Interviewer: The target is a DUF1415 domain-containing protein from Thiofilum, possibly just one domain of it: MSEQENEHAAVLQATRCWVEQWVVKENLCPFAGKPVRENRVLYQVSHAQRPKQLLSDLTQALEHLAHTPVQELETTLLIHPNVLQDFGVYNAFLDQVDDLLLELDLEGEIQVASFHPHYQFADTDYDDVENFTNRSPYPMLHLIREASIEQAIDYHPNIDAIPIRNIEHVRNLGIEHMRTLLAQCKRD

The starting design is a 66-residue minibinder: MDAKEFLRQFMRNGPEGVEFESPEDAREFFASHGSTLDLDEDPEVIRARIKELAREVADRLLASLF

Predicted structure:
Amino acid sequence: MSEQENEHAAVLQATRCWVEQWVVKENLCPFAGKPVRENRVLYQVSHAQRPKQLLSDLTQALEHLAHTPVQELETTLLIHPNVLQDFGVYNAFLDQVDDLLLELDLEGEIQVASFHPHYQFADTDYDDVENFTNRSPYPMLHLIREASIEQAIDYHPNIDAIPIRNIEHVRNLGIEHMRTLLAQCKRD
Amino acid sequence: MDAKEFLRQFMRNGPEGVEFESPEDAREFFASHGSTLDLDEDPEVIRARIKELAREVADRLLASLF
Repeated sequence: MSEQENEHAAVLQATRCWVEQWVVKENLCPFAGKPVRENRVLYQVSHAQRPKQLLSDLTQALEHLAHTPVQELETTLLIHPNVLQDFGVYNAFLDQVDDLLLELDLEGEIQVASFHPHYQFADTDYDDVENFTNRSPYPMLHLIREASIEQAIDYHPNIDAIPIRNIEHVRNLGIEHMRTLLAQCKRD
Repeated sequence: MDAKEFLRQFMRNGPEGVEFESPEDAREFFASHGSTLDLDEDPEVIRARIKELAREVADRLLASLF
């Protein structure tokens, strides 16, 4: 296999591990389990090395999600290991993501959420363990159908409580545990 | 404002379109989610900060759901 094919496979394997072993197994995301079990999550790697290339790949991923039935594809993780590795630059890029959604007439249809290896919430220290709720093995954009979010909002009596529970869970596990989990996924 | 109303407004109108009854209500909402909103800044700075904080609250909620 070529070096690029080996990197592509490694990125996919690490991301699947993280979703399955952290997100689903620890029940941090109550609505993630079924799409994962039913193979309705698309793990897609972008080989973009510049932001314009990533916007092109994002356009294709957004149009694919928008034109595929939810019974076949619930959500997409667009993983971009070779661009926007600095979290500040990644975060600033989200304005261009908003502009793209408007251009494609997808406002009201698809939301784009953030995961990044160096994710840092405002008013936190980099090593605050709560940042790990959004730290992923590689930078990525999570494409979510707004209809799926509305269903979650409609069926859960108290969505406020879930982030609080998850933060307490991460604090109980501790930062070294979280670092180990991410490192193990990148070796497997 | 609660998290369900916030998410619905965020989805409908984007991060800049979440409407609070007052600047103080916005500060209270973001403080309940762990963030500080300084109302003594220029309006342009406050607006940019609200956009950033709205994205972060949405990220926390969405990561907790999906």

How does it sit?

Designer: Mainly through its first and third helices. Helix 1 leans on the target around Ile153. Helix 3 passes the target's Asp95, Ser114 and Phe121, and the tail ends near the target's Phe31 and Ile144. Structures and outcomes here are computed, not measured: every effect on binding is predicted by a computational interface score. Each step is compared with the best design so far, the reference.

Interviewer: What does p.Leu53Phe do?

Designer: The score is essentially unchanged. In helix 3, leucine only grazes the target's Ala122, whereas phenylalanine rests against it. However, binder Arg49 loses its salt bridge to the target's Asp123, perhaps cancelling the gain.

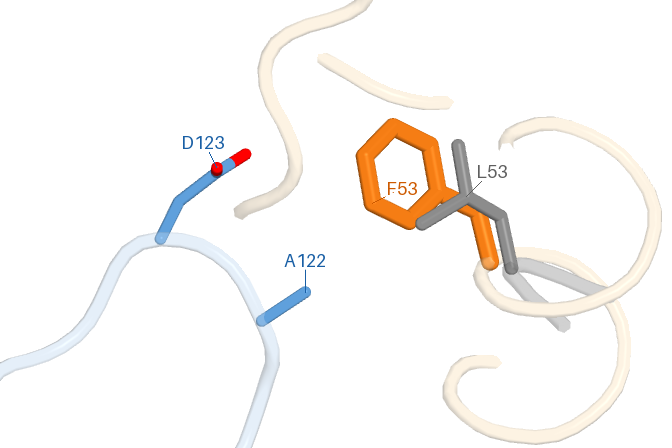
The p.Leu53Phe change near target Ala122 and Asp123, with the old side chain gray, the new one orange and target residues blue. Only one of the repeated predictions is pictured each time, with dashes for its possible hydrogen bonds; the discussion ignores those that don't recur across predictions.

Interviewer: And p.Phe66Leu, at the tail's tip?

Designer: It ties with the reference. Phenylalanine lies against the target's Phe31, Ile144, Ser148, Ile149 and Ala152, while leucine just brushes Cys29, Ala32 and His142. The contacts don't explain why that costs nothing.

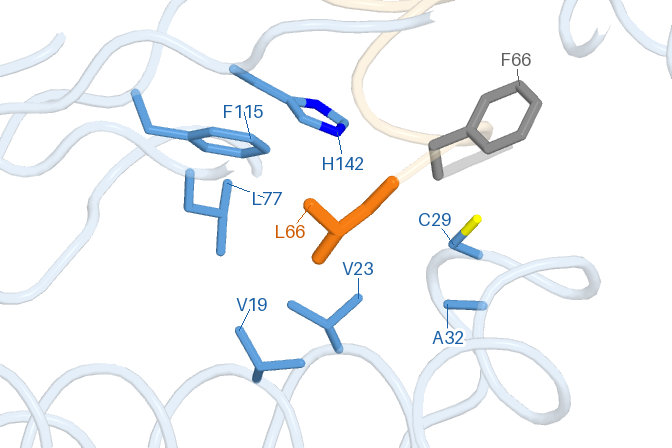
The p.Phe66Leu change with target Cys29, Ala32 and His142.

Interviewer: What about p.Arg49Ile/p.Glu56Met/p.Arg60Ile?

Designer: That is far inferior by the score, with no reliable placement on the target. The arginines formed salt bridges with the target's Asp123 and Glu130, and the glutamate hydrogen-bonded to its Ala122 backbone. Stripping three polar links from helix 3 may be too much, though no single change can be blamed.

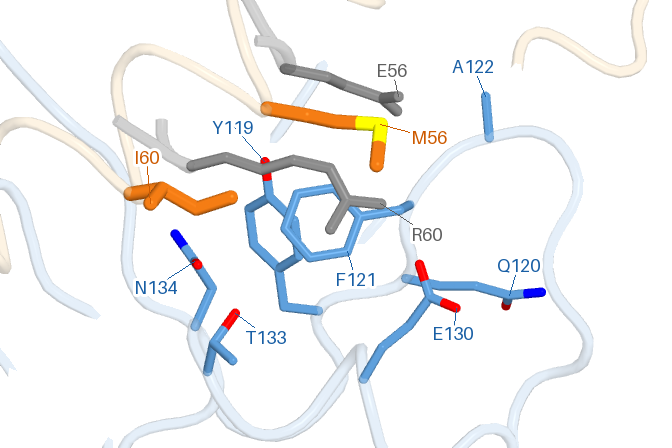
The p.Glu56Met/p.Arg60Ile changes, laid onto the earlier pose, near target Phe121, Ala122 and Glu130.

Interviewer: How does p.Phe10Tyr/p.Glu56Gln fare?

Designer: By the score it is superior, and becomes the reference. In helix 1, tyrosine meets the target's Gln111 as phenylalanine did. Gln56 keeps glutamate's contacts and adds a hydrogen bond to the target's Gln120 backbone, plausibly because an amide can donate as well as accept. Binder Asp59 also gains a bond to the target's Ser114. Neither change is tested alone.

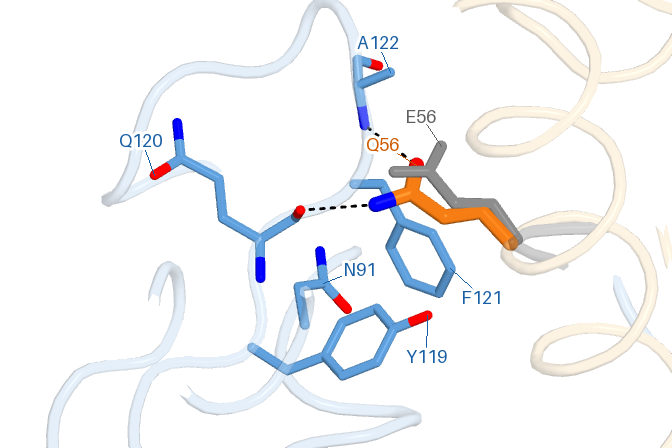
The p.Glu56Gln change beside target Gln120, Phe121 and Ala122.

Interviewer: Next is p.Lys51Arg/p.Asp59Phe.

Designer: The pair is inferior by the score. Lys51 paired with the target's Asp95, but arginine finds no lasting partner. Phe59 touches the target's Leu94 and Ala113, yet cannot make aspartate's hydrogen bonds to Ser114 and Tyr119. Either loss in helix 3 could matter.

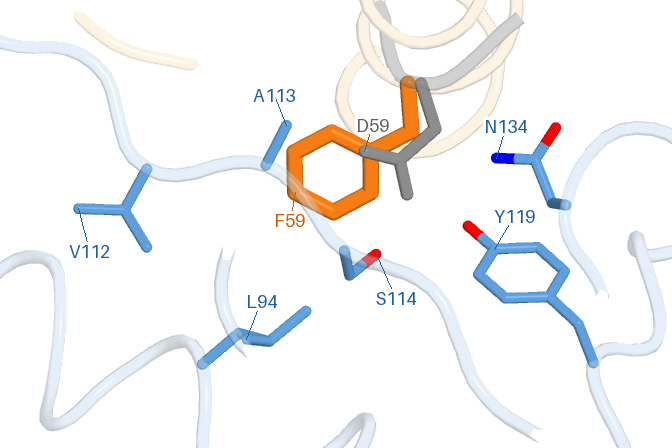
The p.Asp59Phe change among target Leu94, Ala113, Ser114 and Tyr119.

Interviewer: And p.Ala3Glu/p.Pro15Leu/p.Asp59Pro?

Designer: Greatly inferior by the score, and the complex cannot be modelled with confidence. Proline removes Asp59's hydrogen-bonding group and may distort helix 3. Glu3 puts an acid where alanine met the target's Ile159 and Asp160. Pro15, in a loop, had little contact to lose. Their shares can't be separated.

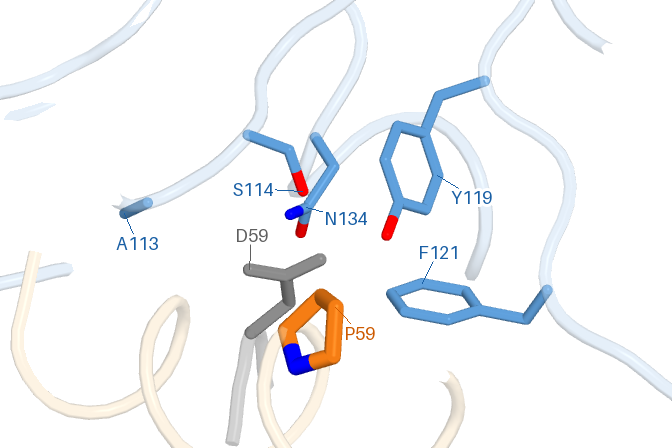
The p.Asp59Pro change near target Ser114 and Tyr119.

Interviewer: What happens with p.Met11Glu/p.Ser64Val/p.Phe66Leu?

Designer: The score hardly moves. Glu11 keeps methionine's packing and makes backbone hydrogen bonds to the target's Gly108 and Gln111, but brings negative charge near Glu146 and Glu150. Val64 loses serine's bond to the target's Asn166 and touches Cys29. Leu66 shifts toward the target's Trp18, Val23 and Leu77. Gains and losses may balance.

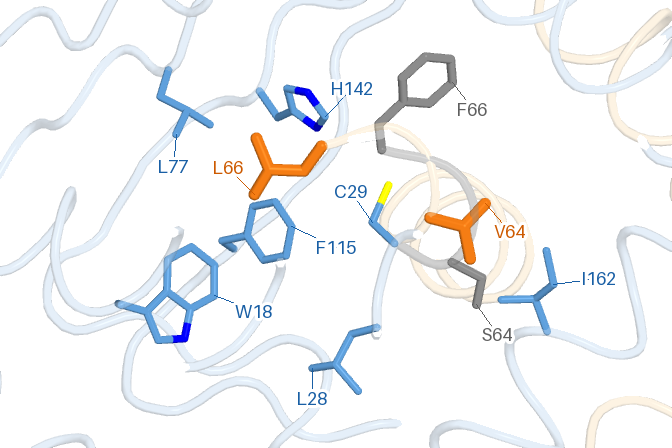
The p.Phe66Leu/p.Ser64Val changes with target Trp18, Cys29, Leu77 and Ile162.

Interviewer: Then p.Gln56Met/p.Phe66His?

Designer: This one is inferior by a wide margin on the score, with no trustworthy pose. Methionine cannot replace glutamine's bonds to the target backbone, and histidine is more polar than the ring that lay against the target's Ile144 and Ile149. Met56 now appears in two steep declines, though never alone.

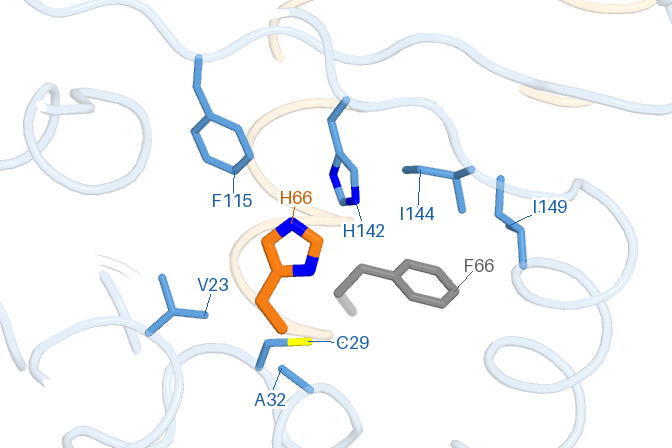
The p.Phe66His change, laid onto the earlier pose, near target His142, Ile144 and Ile149.

Interviewer: What of p.Lys4Glu/p.Arg60Gln/p.Leu61Phe?

Designer: It scores level with the reference. Glu4 gives up lysine's bonds to the target's Ile153 and His156 backbone, while its own backbone bonds to Asp160. Gln60 loses the salt bridge to the target's Glu130 but stays on Phe121. Phe61, like leucine, meets the target's Pro163. That bridge looks dispensable in this combination.

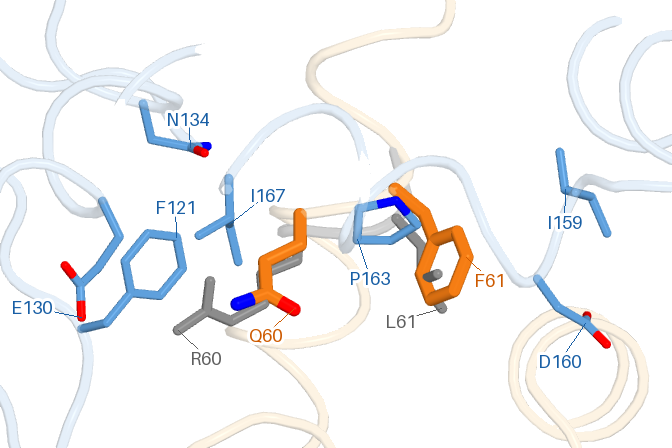
The p.Arg60Gln/p.Leu61Phe changes near target Phe121, Glu130 and Pro163.

Interviewer: And p.Leu53Met/p.Leu62Gln/p.Phe66Tyr?

Designer: The score rates it inferior. Leu62 nestled among the target's Ala113, Ile144 and Ile149, and glutamine retains only Ile149. Tyr66 hydrogen-bonds to the target's Glu74 but leaves Ile144 and Ile149. Met53 has no stable contact, where leucine had little. Polar groups probably suit this greasy patch poorly.

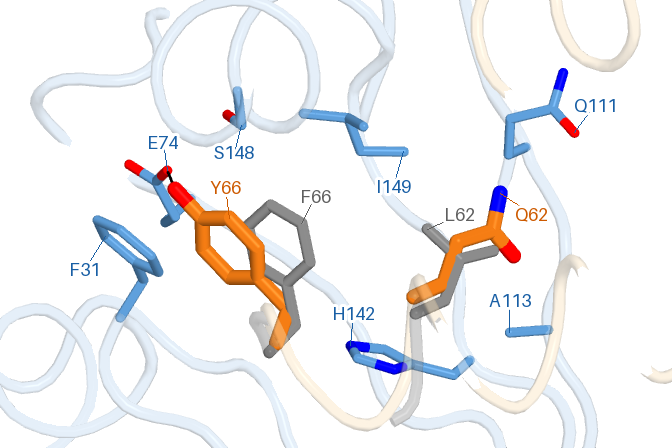
The p.Phe66Tyr/p.Leu62Gln changes with target Phe31, Glu74, Ala113 and Ile149.

Interviewer: How about p.Ala3Leu/p.Pro15Arg/p.Arg60Phe?

Designer: Neither superior nor inferior by the score. Leu3 stays by the target's Asp160, and Arg15 gains a salt bridge to its Asp99. Phe60 trades the target's Glu130 for packing against Thr133, Pro163 and Ile167, while keeping Phe121. Binder Lys4 and Ser64 each lose a contact, possibly offsetting the additions.

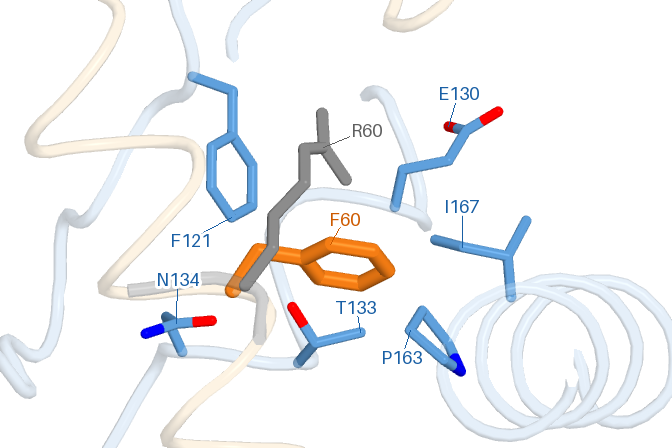
The p.Arg60Phe change among target Phe121, Thr133, Pro163 and Ile167.

Interviewer: What does p.Phe66Trp do?

Designer: It is superior by the score and is carried forward. Tryptophan keeps the target's Ile144 but exchanges Ser148, Ile149 and Ala152 for Val23, Cys29, Ala32, Thr75 and His142. This change stands alone, so it earns the credit. Leucine approaches the same region without benefit, suggesting that the larger ring fills it better.

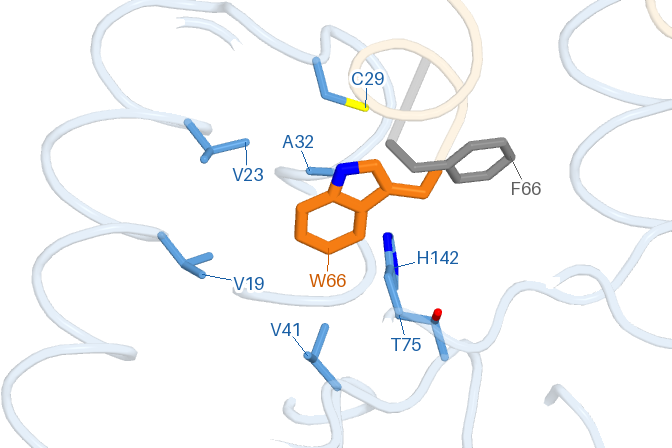
The p.Phe66Trp change among target Val23, Cys29, Ala32, Thr75 and His142.

Interviewer: Next comes p.His33Tyr/p.Ile46Val/p.Ser64Gly.

Designer: The score finds it superior, making it the new reference. Tyr33, in helix 2, loses histidine's hydrogen bond to the target's Asp160. Position 46 has no persistent target contact either way. Gly64 drops serine's bonds to the target's Leu28 and Asn166. Binder Thr36 gains a bond to the target's Asp123, and Ala3 regains Asp160. Glycine might let the tail settle, but the contacts give no clear explanation.

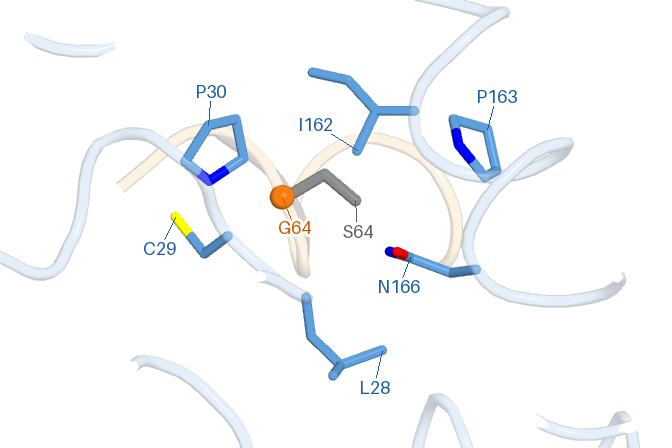
The p.Ser64Gly change near target Leu28, Ile162 and Asn166.

Interviewer: And p.Thr36His/p.Val45Glu?

Designer: It makes no real difference to the score. In the loop, histidine loses threonine's side-chain bond to the target's Asp123 but keeps the backbone one. Position 45, in helix 3, has no regular target partner before or after.

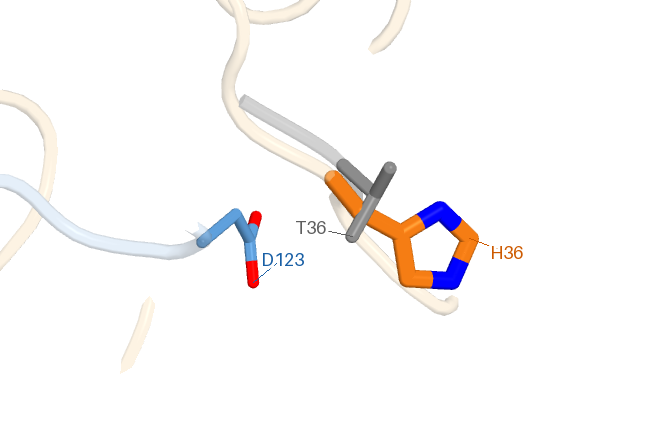
The p.Thr36His change beside target Asp123.

Interviewer: What about p.Thr36His alone?

Designer: Again the score is about even. The backbone bond to the target's Asp123 persists, so threonine's hydroxyl seems to add little. Comparing these two steps suggests that p.Val45Glu is also neutral.

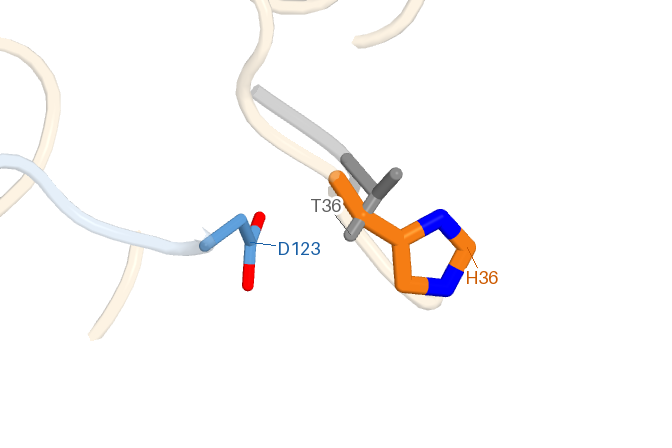
The lone p.Thr36His change beside target Asp123.

Interviewer: Which design comes out on top?

Designer: The one carrying p.Phe10Tyr/p.His33Tyr/p.Ile46Val/p.Glu56Gln/p.Ser64Gly/p.Phe66Trp. It is far superior to the start by the score, and its interface is predicted with confidence.

Its sequence is: MDAKEFLRQYMRNGPEGVEFESPEDAREFFASYGSTLDLDEDPEVVRARIKELARQVADRLLAGLW

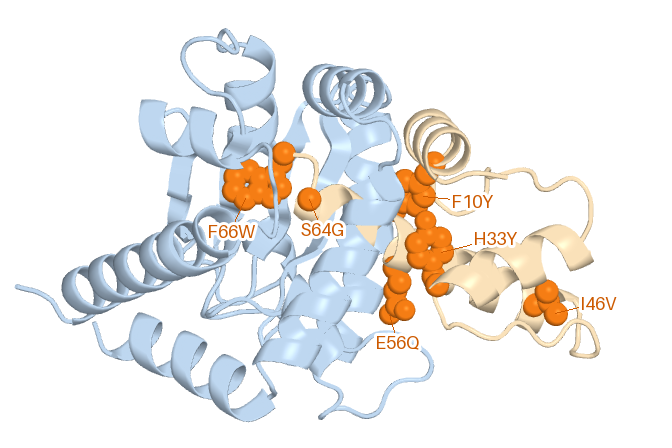
The final complex, with the target pale blue, the binder pale orange and side chains that differ from the start as orange spheres.

Interviewer: What does this target want from a binder?

Designer: The predictions most clearly favor a large aromatic at binder position 66, with tryptophan reaching the target's Val23, Cys29 and Ile144. They also favor hydrophobic Leu62 beside the target's Ile149, Gln56 bonding to its Gln120 and Ala122 backbone, and Asp59 bonding to its Ser114 and Tyr119, although that evidence comes from combined changes.

Around that core, binder Arg8, Arg49, Lys51 and Arg55 face target acids, while Leu7 and Met11 cover the target's Ile153 and Ile149. Binder positions 36, 45, 53 and 60 appear more forgiving. The predictions argue against combinations that strip hydrogen bonding from positions 56 or 59, put proline inside helix 3, or make positions 62 and 66 more polar.